A tryptophan sits on a beta strand of the target, its broad ring surrounded by hydrophobic and charged neighbours. That target is a FixG C-terminal immunoglobulin-like domain-containing protein from unclassified Candidatus Micrarchaeota, and the binder is a nanobody.

Target sequence: MKIKYSHFPLSLRAFTRSELELTIEVENDDGQAYWIEADITLQNGLSLVPDSSLQKGRTRLGIVKEGEIKSKKLKIFSKTDPGEYKITLAVYAFDRDAVIANRQDKEITLRSERL

Starting nanobody: QVQLVESGGGLVQAGGSLRLSCAASGSISSNYVMGWYRQAPGKQRELVAAIDGADDTNYADSVKGRFTISRDNAKNTVYLQMNSLKPGDTAVYYCNLILFGRGSADAYWGQGTQVTVSS

Predicted complex (target, then binder):
């Protein structure tokens, strides 16, 4: 199982309410289908909702069969002072017996800067 | 606990249709995956189709365009409409349910229903 992520914009704009789009892509190069979920943890200053109130959530990439590539896009809202801000992802692949067949953790560091 | 009961299997001629049903006993949460696997003699059990509580679906390449998975949330039941059946679809079809809870997941399997497609 291969996981890629990307985000746009590359850096945050300090002191301004803004949005960032995170893309999570999973390639299932294993020999069986998986159910794939991701847990997302955001540092304060980032949020899954516009009112800055939600720093933890779970999203689903769904059922990914052998050889399939699936992606999920998430909107992340920011209101930040200058500094570094972290997004933590834990991506789980569950098999048909509800066993975690694979787990990968990723940490993304975003820089917030004054214009 | 949760029990799964499959129905709708049987003998059908090639080109025919069958509809499988899988009913889950009891109350289940909305965070689940239900689906169908099949196993022919001497082969590994393979995914046929699956659907989650948000109606996201996935199909084996060999059944795309011929099989349709659907659900009736009010009855905790999942259906597999199988059209244009081929002898290669002959297998025991198993219903599968994965329930996701906080910090856990549980899997359930039906007893299987035989589908036989004659030429």
């Amino acid at each position: 199982m291969k996981i890629k992520y990307s985000h746009f914009p590359l850096s945050l704009r300090a002191f301004t309410r803004s949005e960032l789009e995170l893309t999570i892509e999973v390639e299932n190069d294993d020999g069986q289908a998986y159910w794939i979920e991701a847990d997302i943890t955001l540092q304060n200053g980032l949020s899954l909702v516009p009112d800055s109130s939600l720093q933890k959530g779970r999203t689903r990439l769904g059922i990914v069969k052998e050889g399939e590539i699936k992606s999920k896009k998430l909107k992340i809202f920011s209101k930040t002072d200058p500094g570094e801000y972290k997004i933590t992802l834990a991506v789980y692949a569950f098999d048909r017996d509800a066993v975690i067949a694979n787990r990968q953790d990723k940490e993304i560091t975003l820089r917030s800067e004054r214009l | 606990q949760v029990q799964l009961v499959e129905s709708g299997g049987g003998l059908v001629q090639a080109g025919g249709s069958l509809r499988l049903s899988c009913a889950a006993s009891g109350s289940i949460s909305s965070n689940y995956v239900m689906g169908w696997y099949r196993q022919a003699p001497g082969k590994q059990r393979e995914l046929v189709a699956a659907i989650d509580g948000a109606d996201d679906t996935n199909y084996a390449d060999s059944v795309k365009g011929r099989f349709t998975i659907s659900r009736d949330n009010a009855k905790n039941t999942v259906y597999l409409q199988m059209n244009s059946l081929k002898p290669g679809d002959t297998a025991v079809y198993y219903c599968n349910l994965i329930l996701f809870g906080r910090g856990s997941a549980d899997a359930y399997w039906g007893q299987g229903t035989q589908v036989t497609v004659s030429s």

Nothing here is measured: the structures are predictions, and each outcome reflects how a model scores the mutant's interface. Numbering runs sequentially along each chain rather than by an antibody scheme. Every edit is made to the incumbent, the best nanobody so far.

Q: Binder Asn58 touches target Ile63, Lys65 and Glu68, while the binder's Phe100 rests on target Trp35 and Phe94, and its Ala107 on target Asp97. What do N58I, F100L and A107K do?

A: The mutant ranks far lower, and the model cannot place it reliably. Losing the asparagine's hydrogen bonds or the aromatic ring may hurt, as may the lysine's bulk.

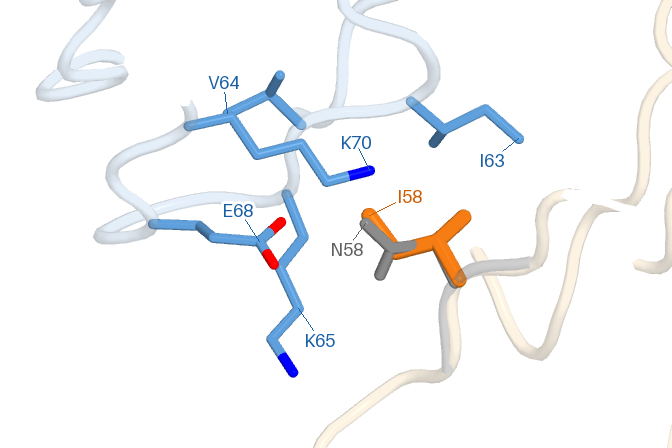
N58I overlaid on the earlier pose near target Ile63, Lys65 and Glu68, with the old side chain gray, the new orange and target residues blue. These views use one predicted model apiece and draw its polar contacts as dashes; the discussion ignores those that don't recur across predictions.

Q: Arg102, in the binder's CDR3 loop, has no steady partner. What about R102W?

A: It ranks about level, so the incumbent stays. The tryptophan reaches target Asp39 and Gly57, but losses elsewhere, including a salt bridge to target Lys70, may offset that.

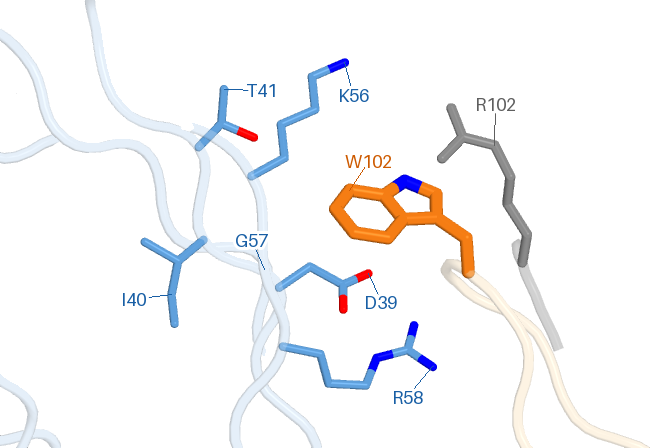
R102W near target Asp39 and Gly57, with the old binder overlaid on the new pose.

Q: Binder Asn31 hydrogen-bonds to target Arg60, and binder Asn58 to target Glu68 and the Ile63 backbone. What if N31D and N58F accompany R102W?

A: This mutant ranks higher and becomes the incumbent. Its Asp31 forms salt bridges with target Arg58 and Arg60, its Phe58 lies against target Ile63 and Lys65, and its Trp102 covers target Asp39 and Lys56 through Arg58. Charge pairing and aromatic packing may both contribute.

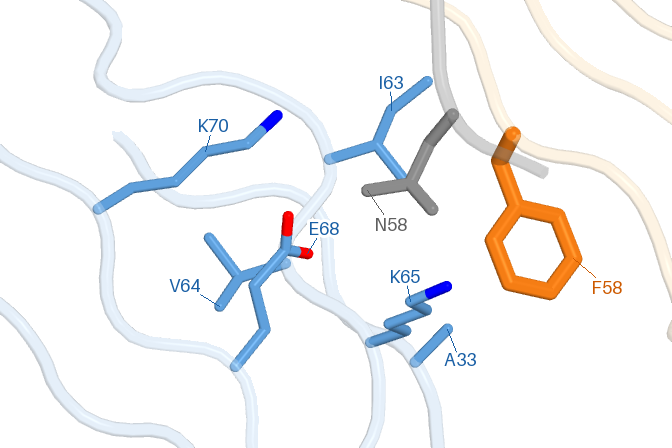
N58F beside target Ile63 and Lys65.

Q: Binder Asp31 pairs with those arginines, and the binder's Tyr32 backbone bonds to target Arg60. Binder Phe100 nestles among target Trp35, Glu37, Arg60 and Phe94. How do D31E, Y32D and F100Y fare?

A: By the model, binding is far less likely, and no dependable pose emerges. A longer acid or an added hydroxyl might fit poorly, but the edits cannot be separated.

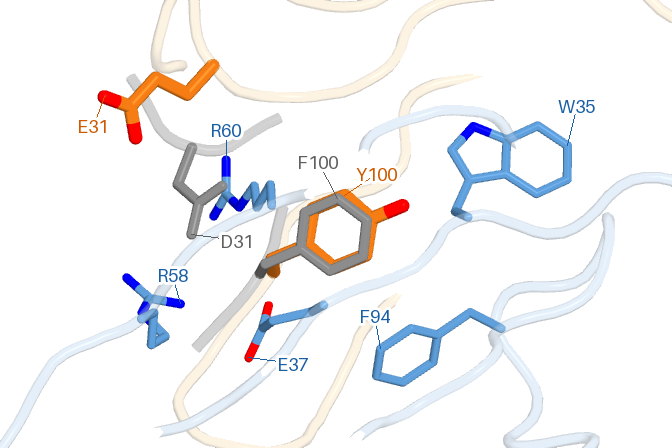
F100Y and D31E near target Trp35, Arg58, Arg60 and Phe94.

Q: Binder Val33 leans on target Trp35, while binder Thr57 has no lasting contact. What follows from V33A and T57K?

A: The pair is far inferior by the score, with its placement unresolved. Trimming the valine may remove support for the target's tryptophan, though the lysine could also be responsible.

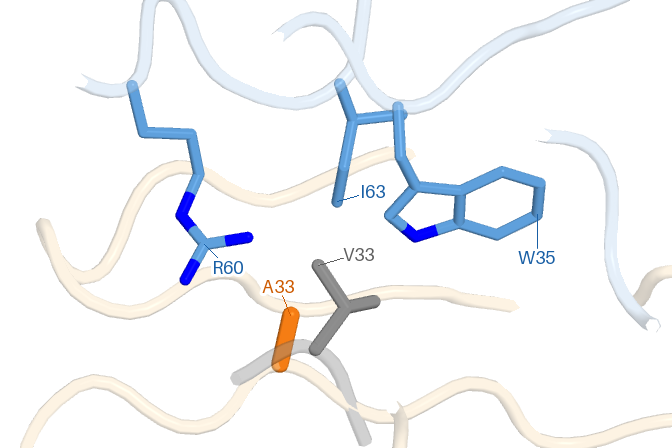
V33A overlaid on the earlier pose near target Trp35.

Q: Binder Asp56 only grazes target Gly62 and Lys70. Does D56S matter?

A: The ranking hardly moves, and the edit is dropped. Serine finds no steady partner, suggesting the acid contributes little here.

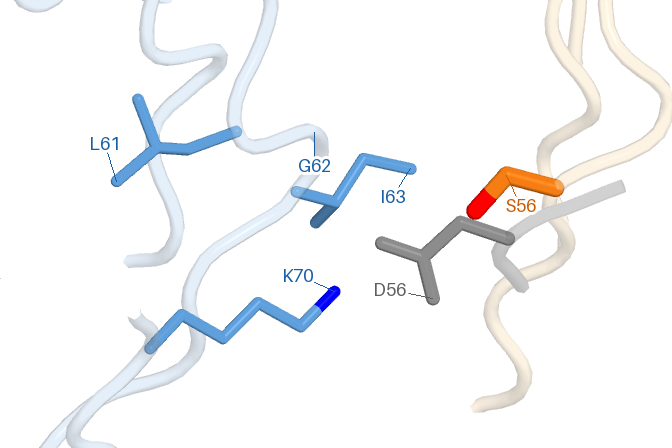
D56S near target Gly62 and Lys70.

Q: Beside the unengaged Thr57, binder Phe58 covers target Ile63 and Lys65, while binder Phe100 meets target Trp35 and Phe94. What of T57N, F58I and F100I?

A: They rank far lower, without a trustworthy pose. Branched isoleucines may be poor substitutes for flat rings.

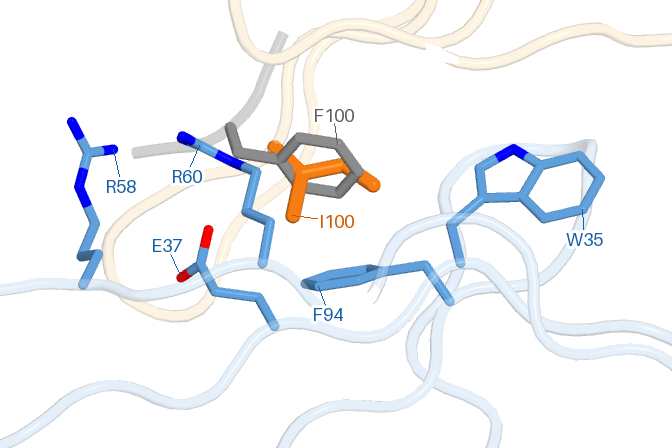
F100I beside target Trp35 and Phe94.

Q: Binder Asp31 holds its salt bridges, binder Ala50 skims target Trp35 and Ile63, and binder Ile98 contacts target Trp35 and Arg96. What happens with D31N, A50S and I98S?

A: The model finds this mutant much less likely to bind and cannot settle its position. Losing a charge and nonpolar surface together is a plausible cause.

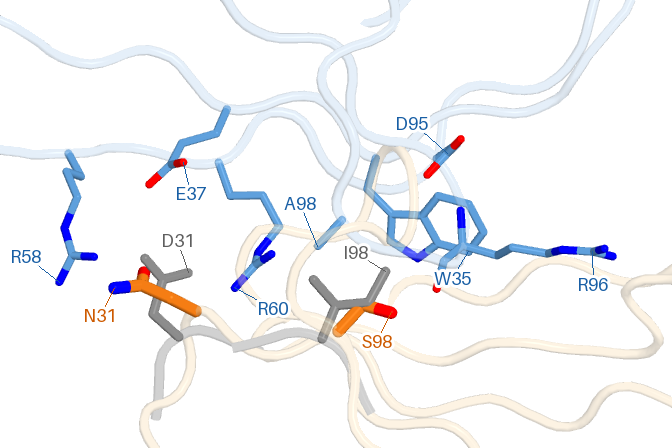
D31N and I98S overlaid on the earlier pose near target Trp35, Arg60 and Arg96.

Q: Binder Ala105 sits against target Phe94 and Ala98. How does A105W compare?

A: It is far inferior by the score. The pose is uncertain, but a spot that suits a methyl group probably lacks room for tryptophan.

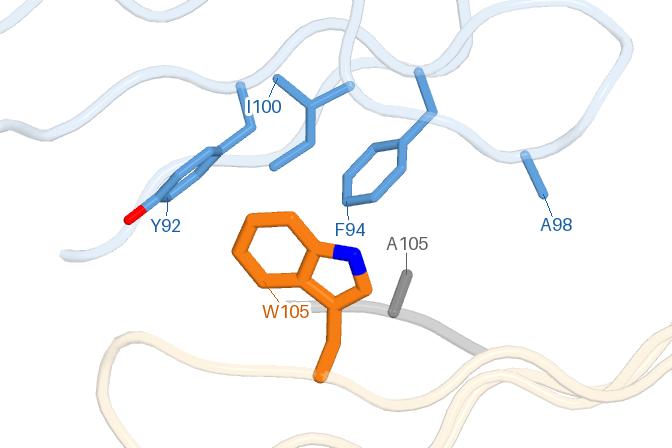
A105W beside target Phe94 and Ala98.

Q: Binder Tyr32 bonds to target Arg60 through its backbone. What does Y32D do alone?

A: It roughly ties, leaving the incumbent in place. The aspartate only brushes Arg60, which loses its salt bridge to binder Asp31. The earlier drop involving Y32D therefore probably depends on D31E or F100Y.

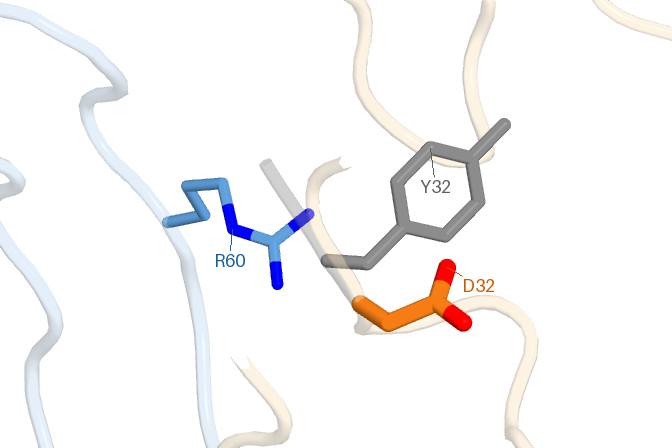
Y32D beside target Arg60.

Q: Binder Ala107 lies against target Asp97 and Ala98. Where does A107Y land?

A: Far lower in the ranking, with no reliable placement. The ring probably crowds this target loop.

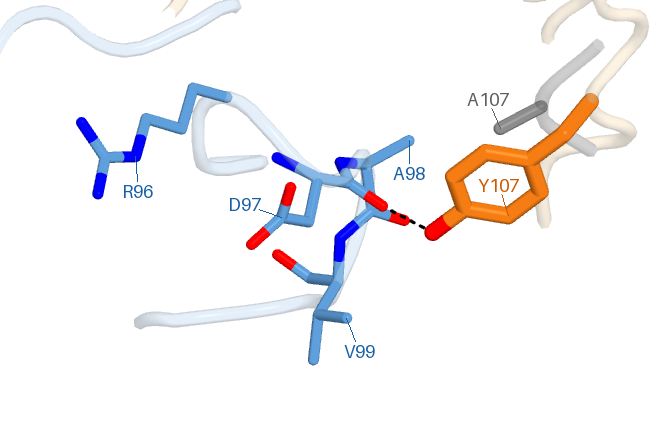
A107Y near target Asp97 and Ala98.

Q: Binder Ile98 touches target Trp35 and Arg96. What does I98M bring?

A: The mutant is superior by the score and takes over as incumbent. Methionine contacts target Arg96 and Ala98, perhaps because its flexible, unbranched chain follows the loop more easily.

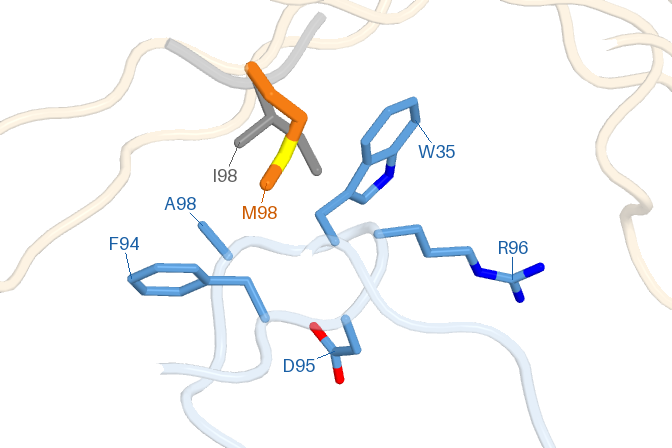
I98M among target Trp35, Arg96 and Ala98.

Q: Binder Phe58 rests on target Ile63 and Lys65. What about F58D?

A: It ranks lower. Aspartate still touches Ile63 and forms a salt bridge with Lys65, but sits near target Glu68. Repulsion and the lost ring may outweigh the new pairing.

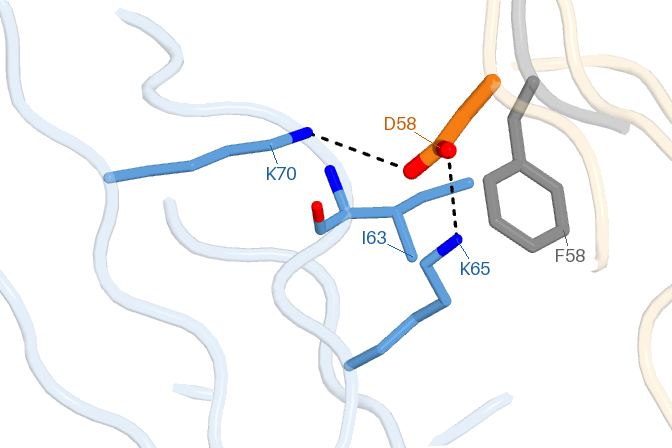
F58D beside target Ile63 and Lys65.

Q: Binder Asp31 bridges target Arg58 and Arg60, close to target Glu37. What does reverting it with D31N do?

A: Binding becomes less likely, by the model. Asparagine keeps only a hydrogen bond to Arg60, so the charge seems worthwhile despite the neighbouring acid.

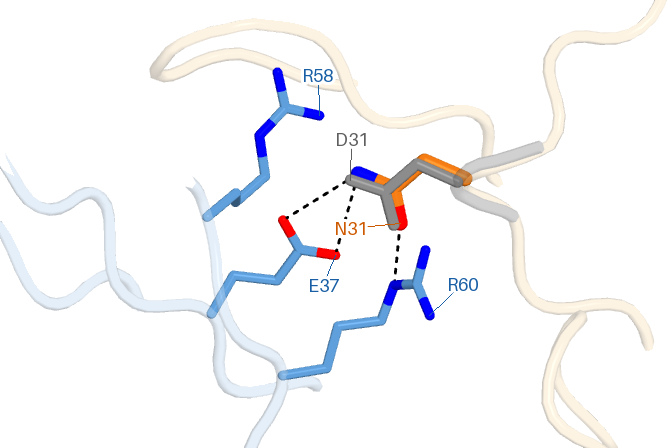
D31N near target Glu37, Arg58 and Arg60.

Q: Binder Gly101 and Ser104 lightly touch target Arg58 and Phe94, respectively. How do G101Y and S104Y fare?

A: The mutant ranks higher and is the new incumbent. Binder Asp31 now also nestles against target Arg58, but both tyrosines make only glancing contact, so the contacts do not clearly explain the gain.

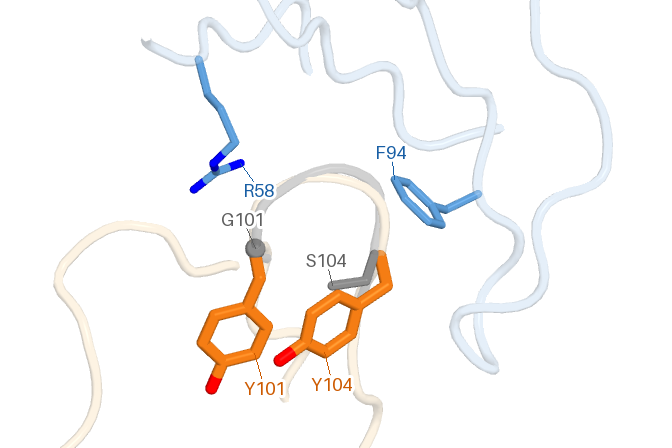
G101Y and S104Y near target Arg58 and Phe94.

Q: Binder Val33 meets target Trp35, the binder's Gly103 backbone bonds to target Asp39, and binder Asp106 grazes target Ala98. What comes of V33S, G103L and D106I?

A: The result is far inferior by the score. Those contacts persist and the leucine reaches target Tyr92, but binder Asp31 and Trp102 lose their packing against target Arg58. That loss, or a polar serine beside Trp35, may be the cost.

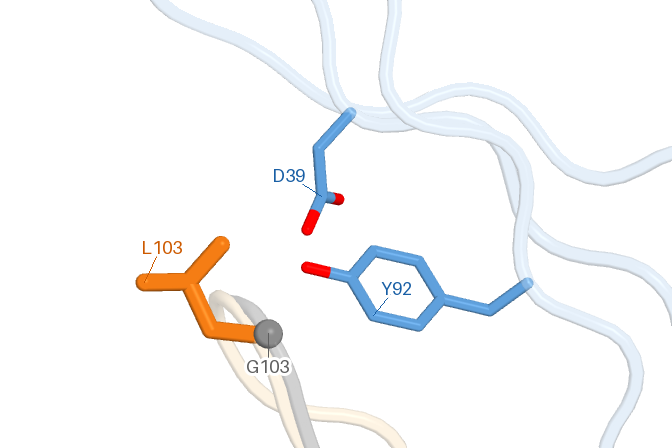
G103L near target Asp39 and Tyr92.

Q: Binder Asp31 engages target Arg58 and Arg60, while binder Asn96 just reaches target Arg96. What do D31Y and N96E do?

A: Together they rank far lower. Tyrosine lies against Arg58 without the salt bridges, and glutamate merely skims target Arg96 and Asp97. The missing charge at binder position 31 is a likely contributor, as with D31N.

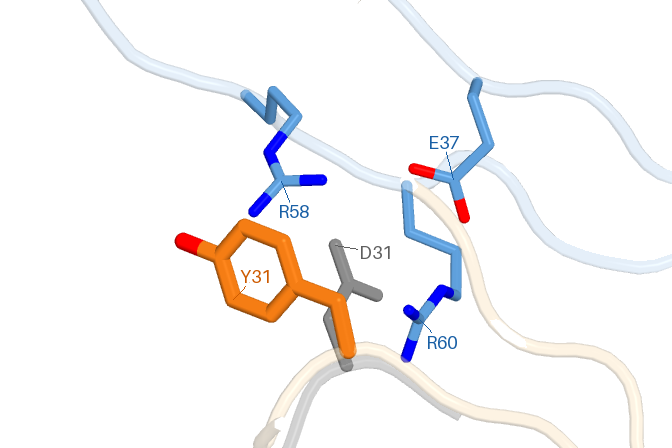
D31Y near target Glu37, Arg58 and Arg60.

Q: Binder Tyr32 and Tyr104 brush target Arg60 and Phe94, respectively, and binder Ala105 abuts target Phe94 and Ala98. What about Y32I, Y104D and A105Q?

A: This mutant is far less likely to bind, by the model, and has no convincing pose. Crowding by glutamine would echo A105W, though the other edits may share the blame.

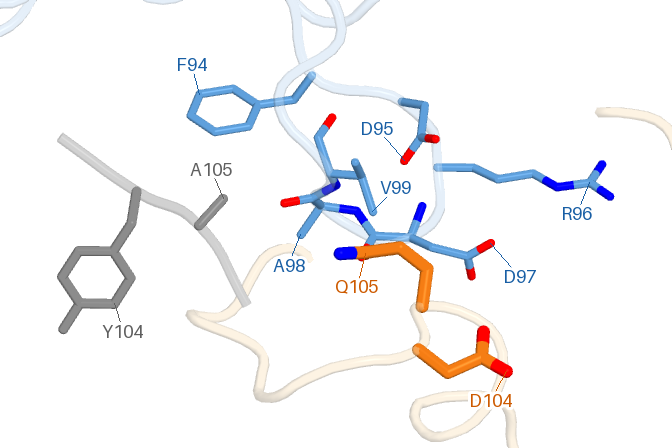
A105Q and Y104D overlaid on the earlier pose near target Phe94 and Ala98.

The best design overall carries N31D, N58F, I98M, G101Y, R102W and S104Y. It ranks far higher than the start, and its predicted interface is moderately confident.

Final nanobody: QVQLVESGGGLVQAGGSLRLSCAASGSISSDYVMGWYRQAPGKQRELVAAIDGADDTFYADSVKGRFTISRDNAKNTVYLQMNSLKPGDTAVYYCNLMLFYWGYADAYWGQGTQVTVSS

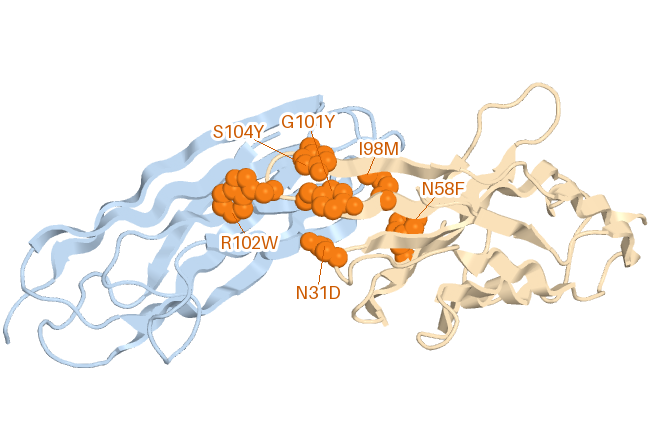
The final complex, with the target pale blue, the binder pale orange and side chains that differ from the start as orange spheres.

The predictions favor a binder that surrounds target Trp35 with nonpolar side chains: Val33, Ala50, a flexible Met98 and an aromatic Phe100. They favor aspartate at binder position 31, facing target Arg58 and Arg60, and phenylalanine over aspartate at 58, against target Ile63 and Lys65. The binder's framework Tyr37 and Trp109 rest on target Arg96. Its Tyr101, Trp102 and Tyr104 belong to improved combinations, but none is shown to help alone.

The model disfavors removing the charge at binder position 31, or putting large rings in place of binder Ala105 and Ala107, where small residues appear to fit against target Phe94, Asp97 and Ala98. Replacing binder Val33 or Phe100 also looks risky: every such mutant ranks far lower, although each carries other edits too.